The target is a TIGR02301 family protein from Alphaproteobacteria, and the binder is a nanobody, a single antibody domain that reaches its target mainly through three loops, CDR1 to CDR3. Residues are numbered sequentially along each chain as shown, not by an antibody scheme.

Target sequence: MRVHTAAMAVGCLLMAAPAAHAQDAKPYDEQLMRLSEILGAVHYLRELCLANDGQRWRDHMRTLIDAETASAQRKARITRSFNQGYRSYSRTYTTCTPSAQTAIERFMIEAVELTDALVEKAP

Starting nanobody: QVQLVESGGGSAQPGGSLRLSCAVSGSISGILLLGWFRQAPGKQRELVARINPIVGITNYADSVKGRFTISRDNGWNTVYLQSNSLKPEDSAVYYCNVLASNRETGELGDYWGQGTQVTVSS

A model of the two together, with the target as the first chain:
Amino acid sequence: MRVHTAAMAVGCLLMAAPAAHAQDAKPYDEQLMRLSEILGAVHYLRELCLANDGQRWRDHMRTLIDAETASAQRKARITRSFNQGYRSYSRTYTTCTPSAQTAIERFMIEAVELTDALVEKAP
Amino acid sequence: QVQLVESGGGSAQPGGSLRLSCAVSGSISGILLLGWFRQAPGKQRELVARINPIVGITNYADSVKGRFTISRDNGWNTVYLQSNSLKPEDSAVYYCNVLASNRETGELGDYWGQGTQVTVSS
């Protein structure tokens, strides 16, 4: 029997790297990404409504990003979720209407609930 | 490993003050929630004060509003509870709690200290 089947063993080793990325998933990921999206939306809406928050919401987001050390891919997902929230609301609201102010209030309530959910889902 | 160590407890007279400290150490990369809970004998553990830096809010139990102040240092390694105008009903074991990221695993975890006793004379 020839032993040139060593190529199959090399192929298996190459497949191990993708499996490491698949293990980045965490039980709280849905809440984490939604929280990130909400921070982006609030950042835009508070800026639109002249809340004088400066970089407060970006700083809150930086706290979340700095806590994420599992992978660069997870940091990028968090960042994309934040930017998606910001852009989505910048296309919808161009002036500070009562509905924009109501959205801020609802997002703040949801954000608190999501951080509570992070506690519950943390291992 | 992540470790929380409370200090600053002890005895006080009614109307007195104590400053509790919680040293957070080990392999942490971020703190997403930080706070103080307390438990008196025969009662359930209750929230006293919590900072949520992600949302930018601070919450207090109604029983301590105006008397207790939670804070943290710039390095995020120490959480404080300034407890003023102490009452006998404030007597309890006080626990520090954080939701923090473990640098070694990349996972959020819910971490608790072992507690520090606060006793206010009746």

Everything here is computed: a structure prediction model supplies the poses, and its scoring of the interface, not a laboratory assay, decides each outcome.

In the starting model, the binder's CDR2 lies over a largely nonpolar helical surface. Its Ile54 packs on the target's Leu35, Leu39, Thr63 and Leu64, its Val55 packs on Met108 and Ala111, and its Arg50 forms a salt bridge with Asp116. In CDR1, Ser29 hydrogen-bonds to the backbone of the target's Ala67. In CDR3, Leu99 packs on Leu118 and Val119, while Glu107 pairs with Lys26. This is the first working design; each mutant below is compared with the working design of its moment.

If we introduced asparagine 52 to aspartate and leucine 99 to histidine, should we expect the binder to improve? No, expect a large decline. Asn52 hydrogen-bonds to the target's Thr115, and Leu99 packs on Leu118 and Val119. The model cannot place the mutant reliably, so its new contacts are unknown. Histidine, more polar than leucine, may suit that nonpolar patch poorly, but the two substitutions are not separated. The working design stands.

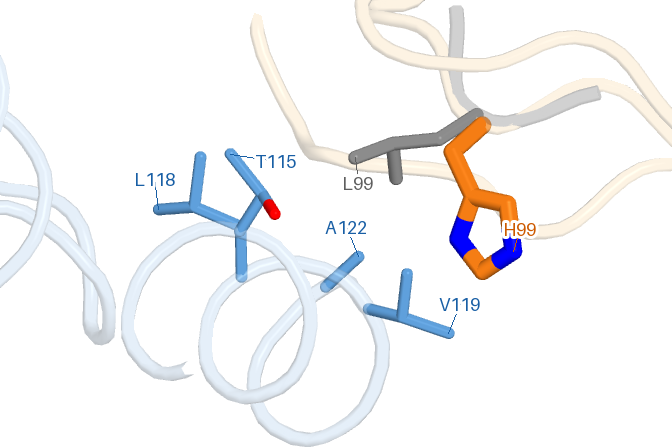
Leucine 99 to histidine, with the old side chain gray, the new one orange and the target's Thr115, Leu118, Val119 and Ala122 blue, the variant laid onto the earlier design's pose. The close-ups each come from a single predicted structure, whose polar contacts are dashed; a bond that most other predictions lack is treated as absent in the text.

Say what serine 29 to lysine with leucine 99 to serine does to the interaction with the target. It is predicted to loosen it severely. Ser29 gives up its place beside the target's Ala67 and Thr69, and Leu99 its place on Leu118 and Val119. Again no trustworthy pose emerges. Serine offers less nonpolar surface than leucine, a possible but unisolated cause. The working design is unchanged.

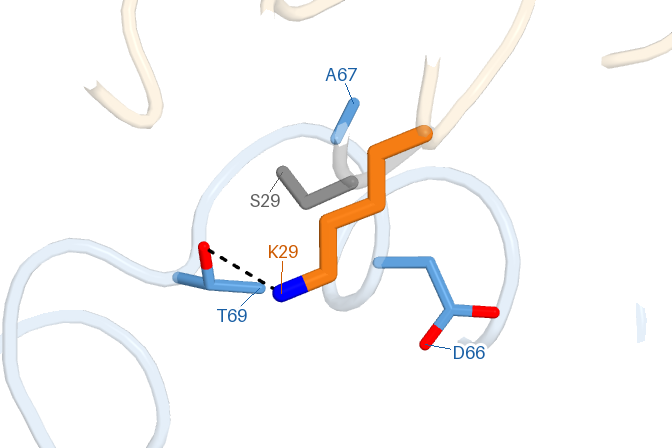
Serine 29 to lysine, drawn with the target's Asp66, Ala67 and Thr69.

Predict the outcome of leucine 99 to glycine plus aspartate 110 to asparagine on complex formation with the target. Complex formation is predicted to be favoured, a plain improvement. Gly99 keeps only a light touch on the target's Val119, where Leu99 packed on Leu118 and Val119. Asn110 packs on Val119, which Asp110 only grazed. Nearby, Leu33 gains Val119 and Leu108 gains Leu118 and Ala122, though Ser29 loses its hydrogen bond to Ala67. Removing a charge beside nonpolar residues may help, but the pair shares the credit. Both substitutions enter the working design.

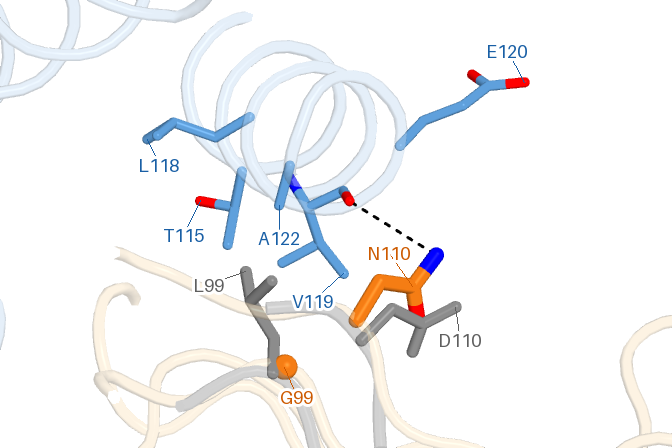
Leucine 99 to glycine and aspartate 110 to asparagine, drawn with the target's Thr115, Leu118, Val119, Glu120 and Ala122.

Does glycine 30 to serine, combined with asparagine 110 back to aspartate, impair binding of this binder to the target? Yes, binding is predicted to be badly impaired. Ser30 actually gains a hydrogen bond to the backbone of the target's Thr63 and packs on Thr63 and Ala67, while Asp110 still packs on Val119. The listed contacts therefore don't explain the fall; the restored charge near a nonpolar patch is one suspect. The working design keeps Gly30 and Asn110.

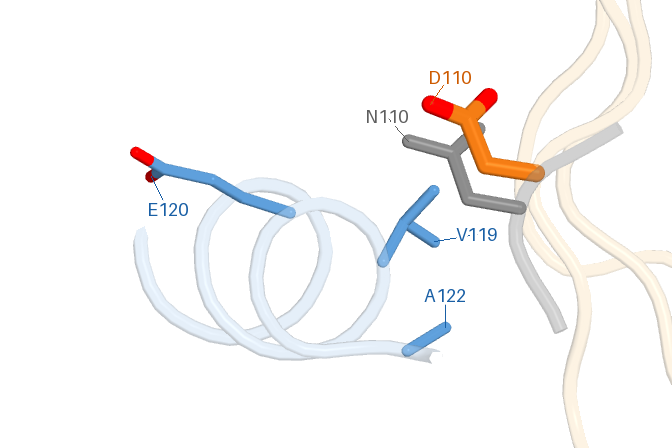
Asparagine 110 to aspartate, drawn with the target's Val119, Glu120 and Ala122.

How would leucine 33 to methionine and serine 101 to aspartate change the binder's engagement with the target? They are predicted to weaken it, plainly. Met33 keeps the target's Thr115 and gains Asp116 but leaves Val119. Asp101 loses serine's hydrogen bond to the backbone of Ala67 and only grazes Glu68. Two negative charges near each other probably repel, though the methionine may contribute too. Neither substitution is kept.

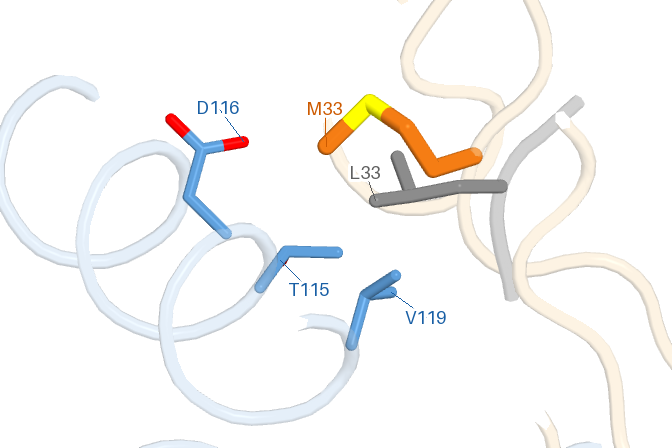
Leucine 33 to methionine, drawn with the target's Thr115, Asp116 and Val119.

In which direction do leucine 33 to asparagine and isoleucine 54 to leucine push binding? Nowhere, by prediction; it stays put. Asn33 still packs on the target's Thr115 and Val119 and adds a hydrogen bond to Asp116. Leu54 keeps its backbone hydrogen bond to His60 but packs there instead of on Leu35, Leu39, Thr63 and Leu64. The polar gain may offset the nonpolar loss. The working design carries on without them.

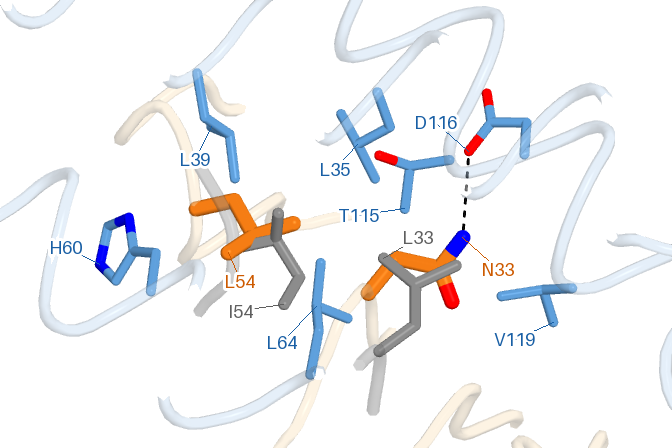
Leucine 33 to asparagine and isoleucine 54 to leucine, drawn with the target's Leu35, Leu39, His60, Leu64, Thr115, Asp116 and Val119.

If we introduced asparagine 59 to glycine and glycine 106 to serine, should we expect the binder to improve? No, expect no meaningful change. Asn59 only brushed the target's Val112, and Gly59 has no steady contact, so little is lost there. Ser106 gains a hydrogen bond to Thr69 and packs on Ala70, yet the prediction doesn't reward it, and the contacts don't say why. The working design is retained.

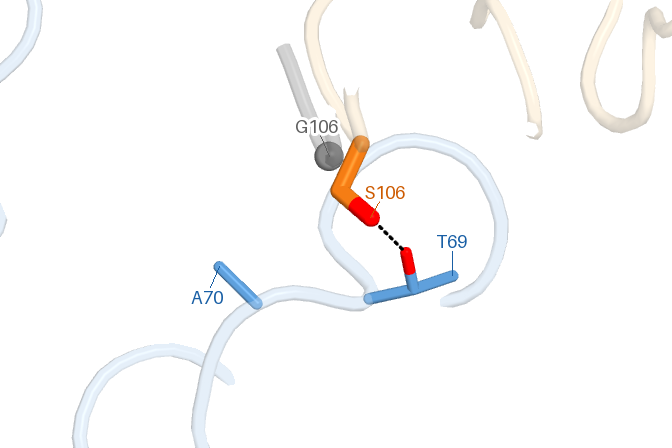
Glycine 106 to serine, drawn with the target's Thr69 and Ala70.

Say what serine 101 to leucine does to the interaction with the target. It is predicted to tighten it, plainly. Ser101 hydrogen-bonds to the backbone of the target's Ala67; Leu101 gives that up and packs on Leu64. Ser29 now hydrogen-bonds to the backbone of Thr63 and packs on Asp66, although Leu33 and Asn52 stop packing on Thr115. A nonpolar side chain plausibly suits Leu64, and here the substitution acts alone. Leu101 joins the working design.

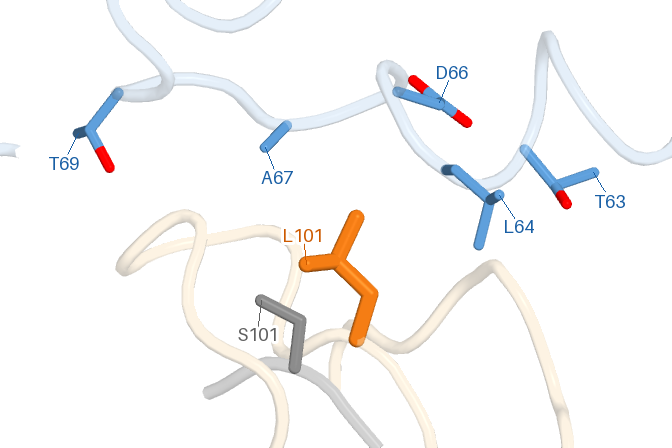
Serine 101 to leucine, drawn with the target's Thr63, Leu64, Asp66, Ala67 and Thr69.

Predict the outcome of isoleucine 54 to leucine with glycine 56 to aspartate on complex formation with the target. Complex formation is predicted to be disfavoured, plainly so. Asp56 does form a salt bridge with the target's Arg56, as opposite charges should. But Leu54 trades Ile54's backbone hydrogen bond to Arg56 for one to His60, and Ser29 loses both Thr63 and Asp66. The new charge pair apparently doesn't repay those losses. The working design keeps Ile54 and Gly56.

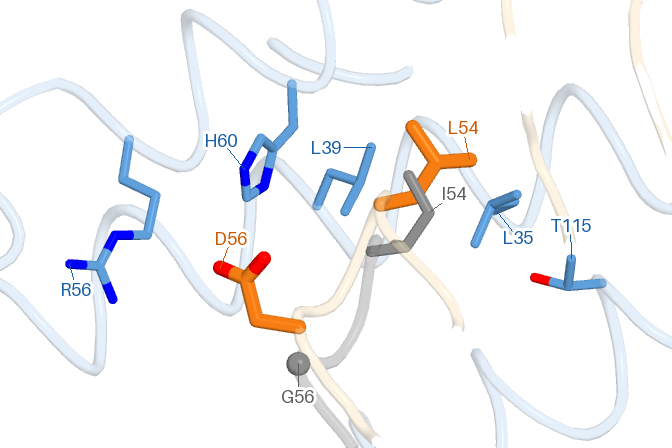
Isoleucine 54 to leucine and glycine 56 to aspartate, drawn with the target's Leu35, Leu39, Arg56, His60 and Thr115.

Does glycine 99 to phenylalanine impair binding of this binder to the target? Yes, a large impairment is predicted. Yet Phe99 packs on the target's Leu118, Val119 and Ala122, where Gly99 only grazed Val119. Leu32 meanwhile leaves Leu118 and Val119, and Ser29 leaves Asp66. These changes don't clearly account for so large a fall. Gly99 remains in the working design.

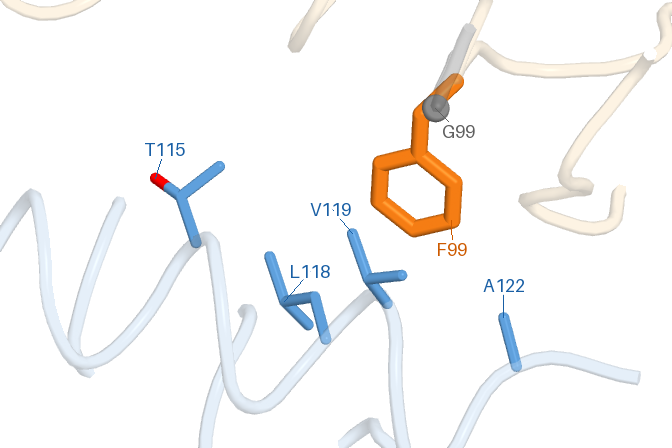
Glycine 99 to phenylalanine, drawn with the target's Thr115, Leu118, Val119 and Ala122.

How would serine 27 to threonine and glycine 30 to leucine change the binder's engagement with the target? They are predicted to weaken it greatly. Position 27 has no steady contact before or after. Leu30 packs on the target's Thr63 and Leu64, but neighbouring Ser29 loses its hydrogen bond to Thr63 and its packing on Asp66. The larger side chain may crowd Ser29 out. The working design is untouched.

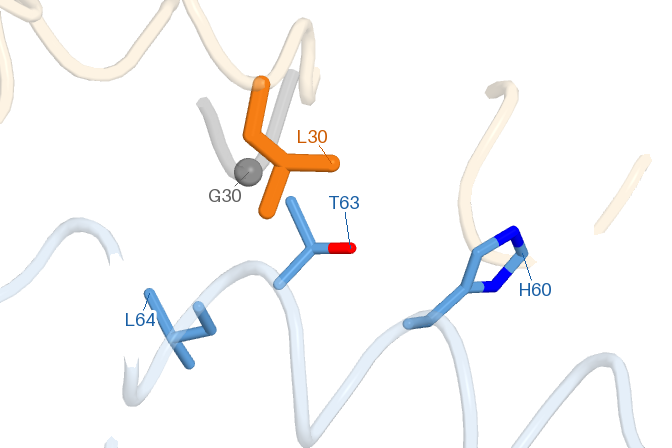
Glycine 30 to leucine, drawn with the target's His60, Thr63 and Leu64.

In which direction do asparagine 52 to tyrosine and glycine 99 to phenylalanine, made together, push binding? Upward, by a plain predicted margin. Asn52 had just a hydrogen bond to the target's Thr115; Tyr52 packs on Val112, Thr115 and Asp116 and hydrogen-bonds to Asp116. Phe99 again covers Leu118, Val119 and Ala122. Since Phe99 alone is predicted to do harm, its value seems to depend on Tyr52, whose aromatic ring and hydroxyl suit this mixed surface. Tyr52 alone is untested. Both enter the working design.

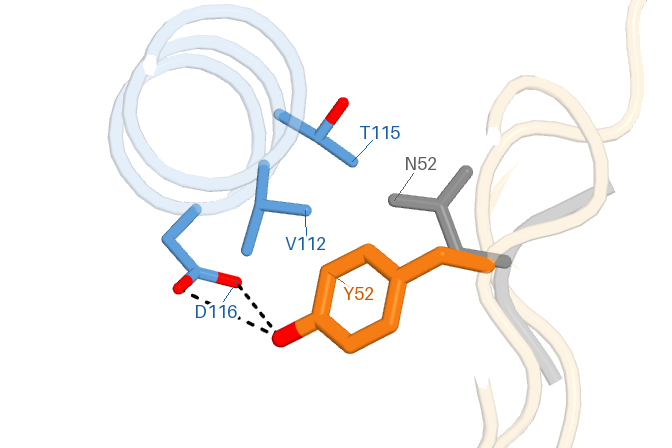
Asparagine 52 to tyrosine, drawn with the target's Val112, Thr115 and Asp116.

If we introduced serine 29 to glutamine and phenylalanine 99 to isoleucine, should we expect the binder to improve? No, expect a large decline. Ser29 hydrogen-bonds to the backbone of the target's Thr63 and Asp66; Gln29 only packs, on Asp66 and Ala67. Ile99 keeps Val119 but loses Leu118 and Ala122. Lost hydrogen bonds and a smaller nonpolar face may both contribute. The working design keeps Ser29 and Phe99.

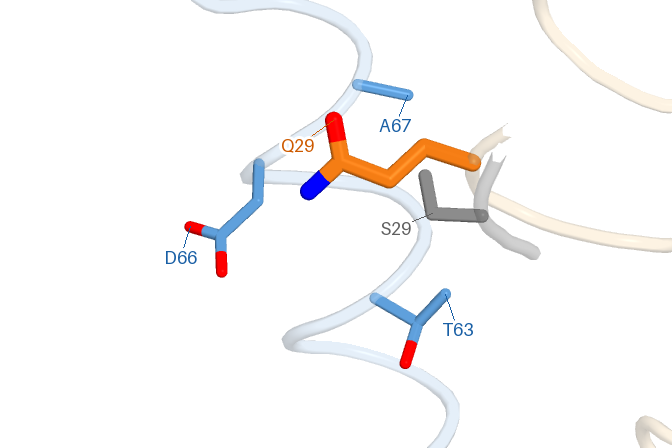
Serine 29 to glutamine, drawn with the target's Thr63, Asp66 and Ala67.

Say what isoleucine 54 to leucine and arginine 103 to proline do to the interaction with the target. They are predicted to loosen it, plainly. Arg103 forms salt bridges with the target's Asp66 and Glu68; Pro103 has only a backbone hydrogen bond to Thr69. Leu54 still packs on Leu35 and His60, swapping Leu39 for Leu64. Proline's lack of charge is the likelier cause, though the mutant doesn't isolate it. Neither is adopted.

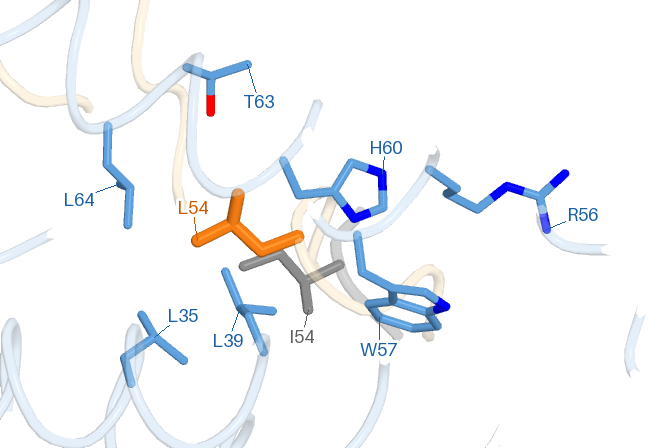
Isoleucine 54 to leucine, drawn with the target's Leu35, Leu39, Arg56, Trp57, His60, Thr63 and Leu64.

Predict the outcome of proline 53 to arginine on complex formation with the target. It is predicted to leave complex formation unaffected. Pro53 lightly touches the target's Arg56 and His60, while Arg53 packs on His60. Any gain may be offset by placing positive charge near Arg56. Pro53 stays in the working design.

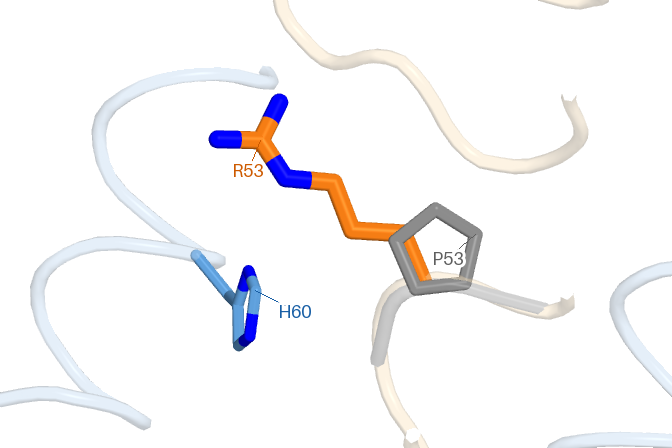
Proline 53 to arginine, drawn with the target's His60.

Does arginine 103 to lysine impair binding of this binder to the target? No; binding is predicted to be left intact. Lys103 keeps the salt bridge with the target's Asp66 and the backbone-to-backbone hydrogen bond with Glu68, but loses the salt bridge with Glu68 and the hydrogen bond to Asp66's backbone. Retained positive charge probably matters most. The working design still carries Arg103.

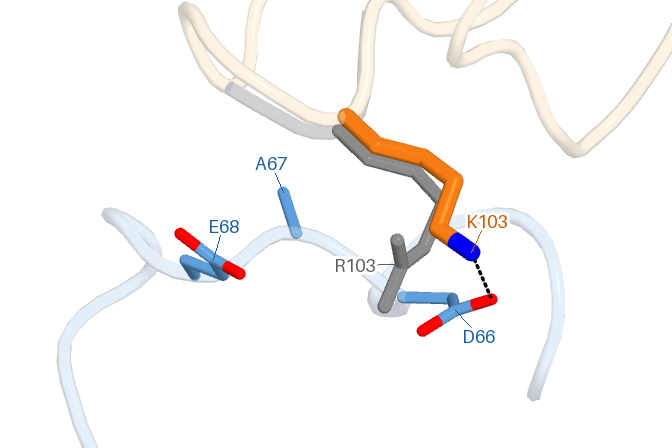
Arginine 103 to lysine, drawn with the target's Asp66, Ala67 and Glu68.

How would glycine 30 to tyrosine and tyrosine 52 to tryptophan change the binder's engagement with the target? They are predicted to weaken it greatly. Trp52 keeps all of Tyr52's listed contacts, with Val112, Thr115 and Asp116 on the target. Tyr30 gains a hydrogen bond to His60 and packs on Thr63 and Leu64, but Ser29 loses Thr63 and Asp66, and Leu32 loses Leu64. Bulk at position 30 may again disturb its neighbours. Neither substitution is kept.

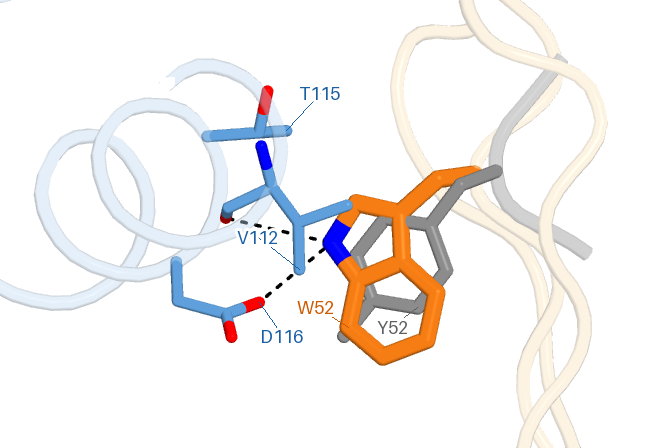
Tyrosine 52 to tryptophan, drawn with the target's Val112, Thr115 and Asp116.

The overall best is therefore the working design with Tyr52, Phe99, Leu101 and Asn110, predicted to be a large improvement on the start.

Final nanobody: QVQLVESGGGSAQPGGSLRLSCAVSGSISGILLLGWFRQAPGKQRELVARIYPIVGITNYADSVKGRFTISRDNGWNTVYLQSNSLKPEDSAVYYCNVFALNRETGELGNYWGQGTQVTVSS

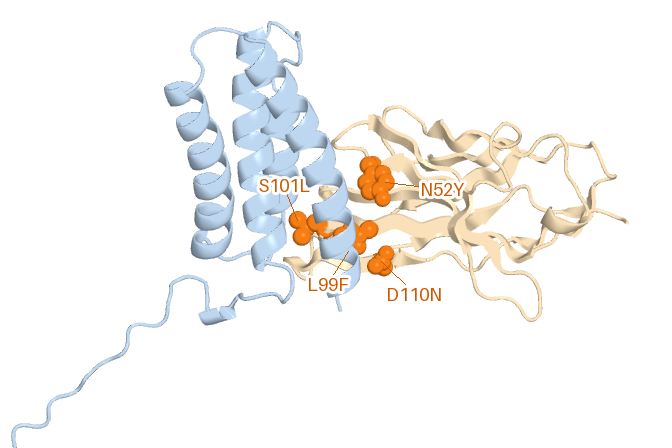
The whole final complex, target pale blue and binder pale orange, with the side chains that differ from the start as orange spheres.

What does this target want from a binder? The predictions favor nonpolar side chains over its helices: Ile54 across Leu35 and Leu39, Leu101 on Leu64, and Phe99 on Leu118, Val119 and Ala122, the last only seen to help alongside Tyr52. At position 52 they favor an aromatic side chain that also hydrogen-bonds, reaching Val112, Thr115 and Asp116. Near the acidic Asp66 and Glu68, they favor positive charge at 103, as arginine or lysine, and small Ser29 hydrogen-bonding to the target's backbone. Position 110 seems better neutral than negative, though it was never tested alone. The predictions advise against negative charge at 101 and against filling position 30, where serine, leucine and tyrosine all accompany large declines, always with a second substitution. They also warn that an added contact, even a salt bridge at 56, need not pay for those it disturbs.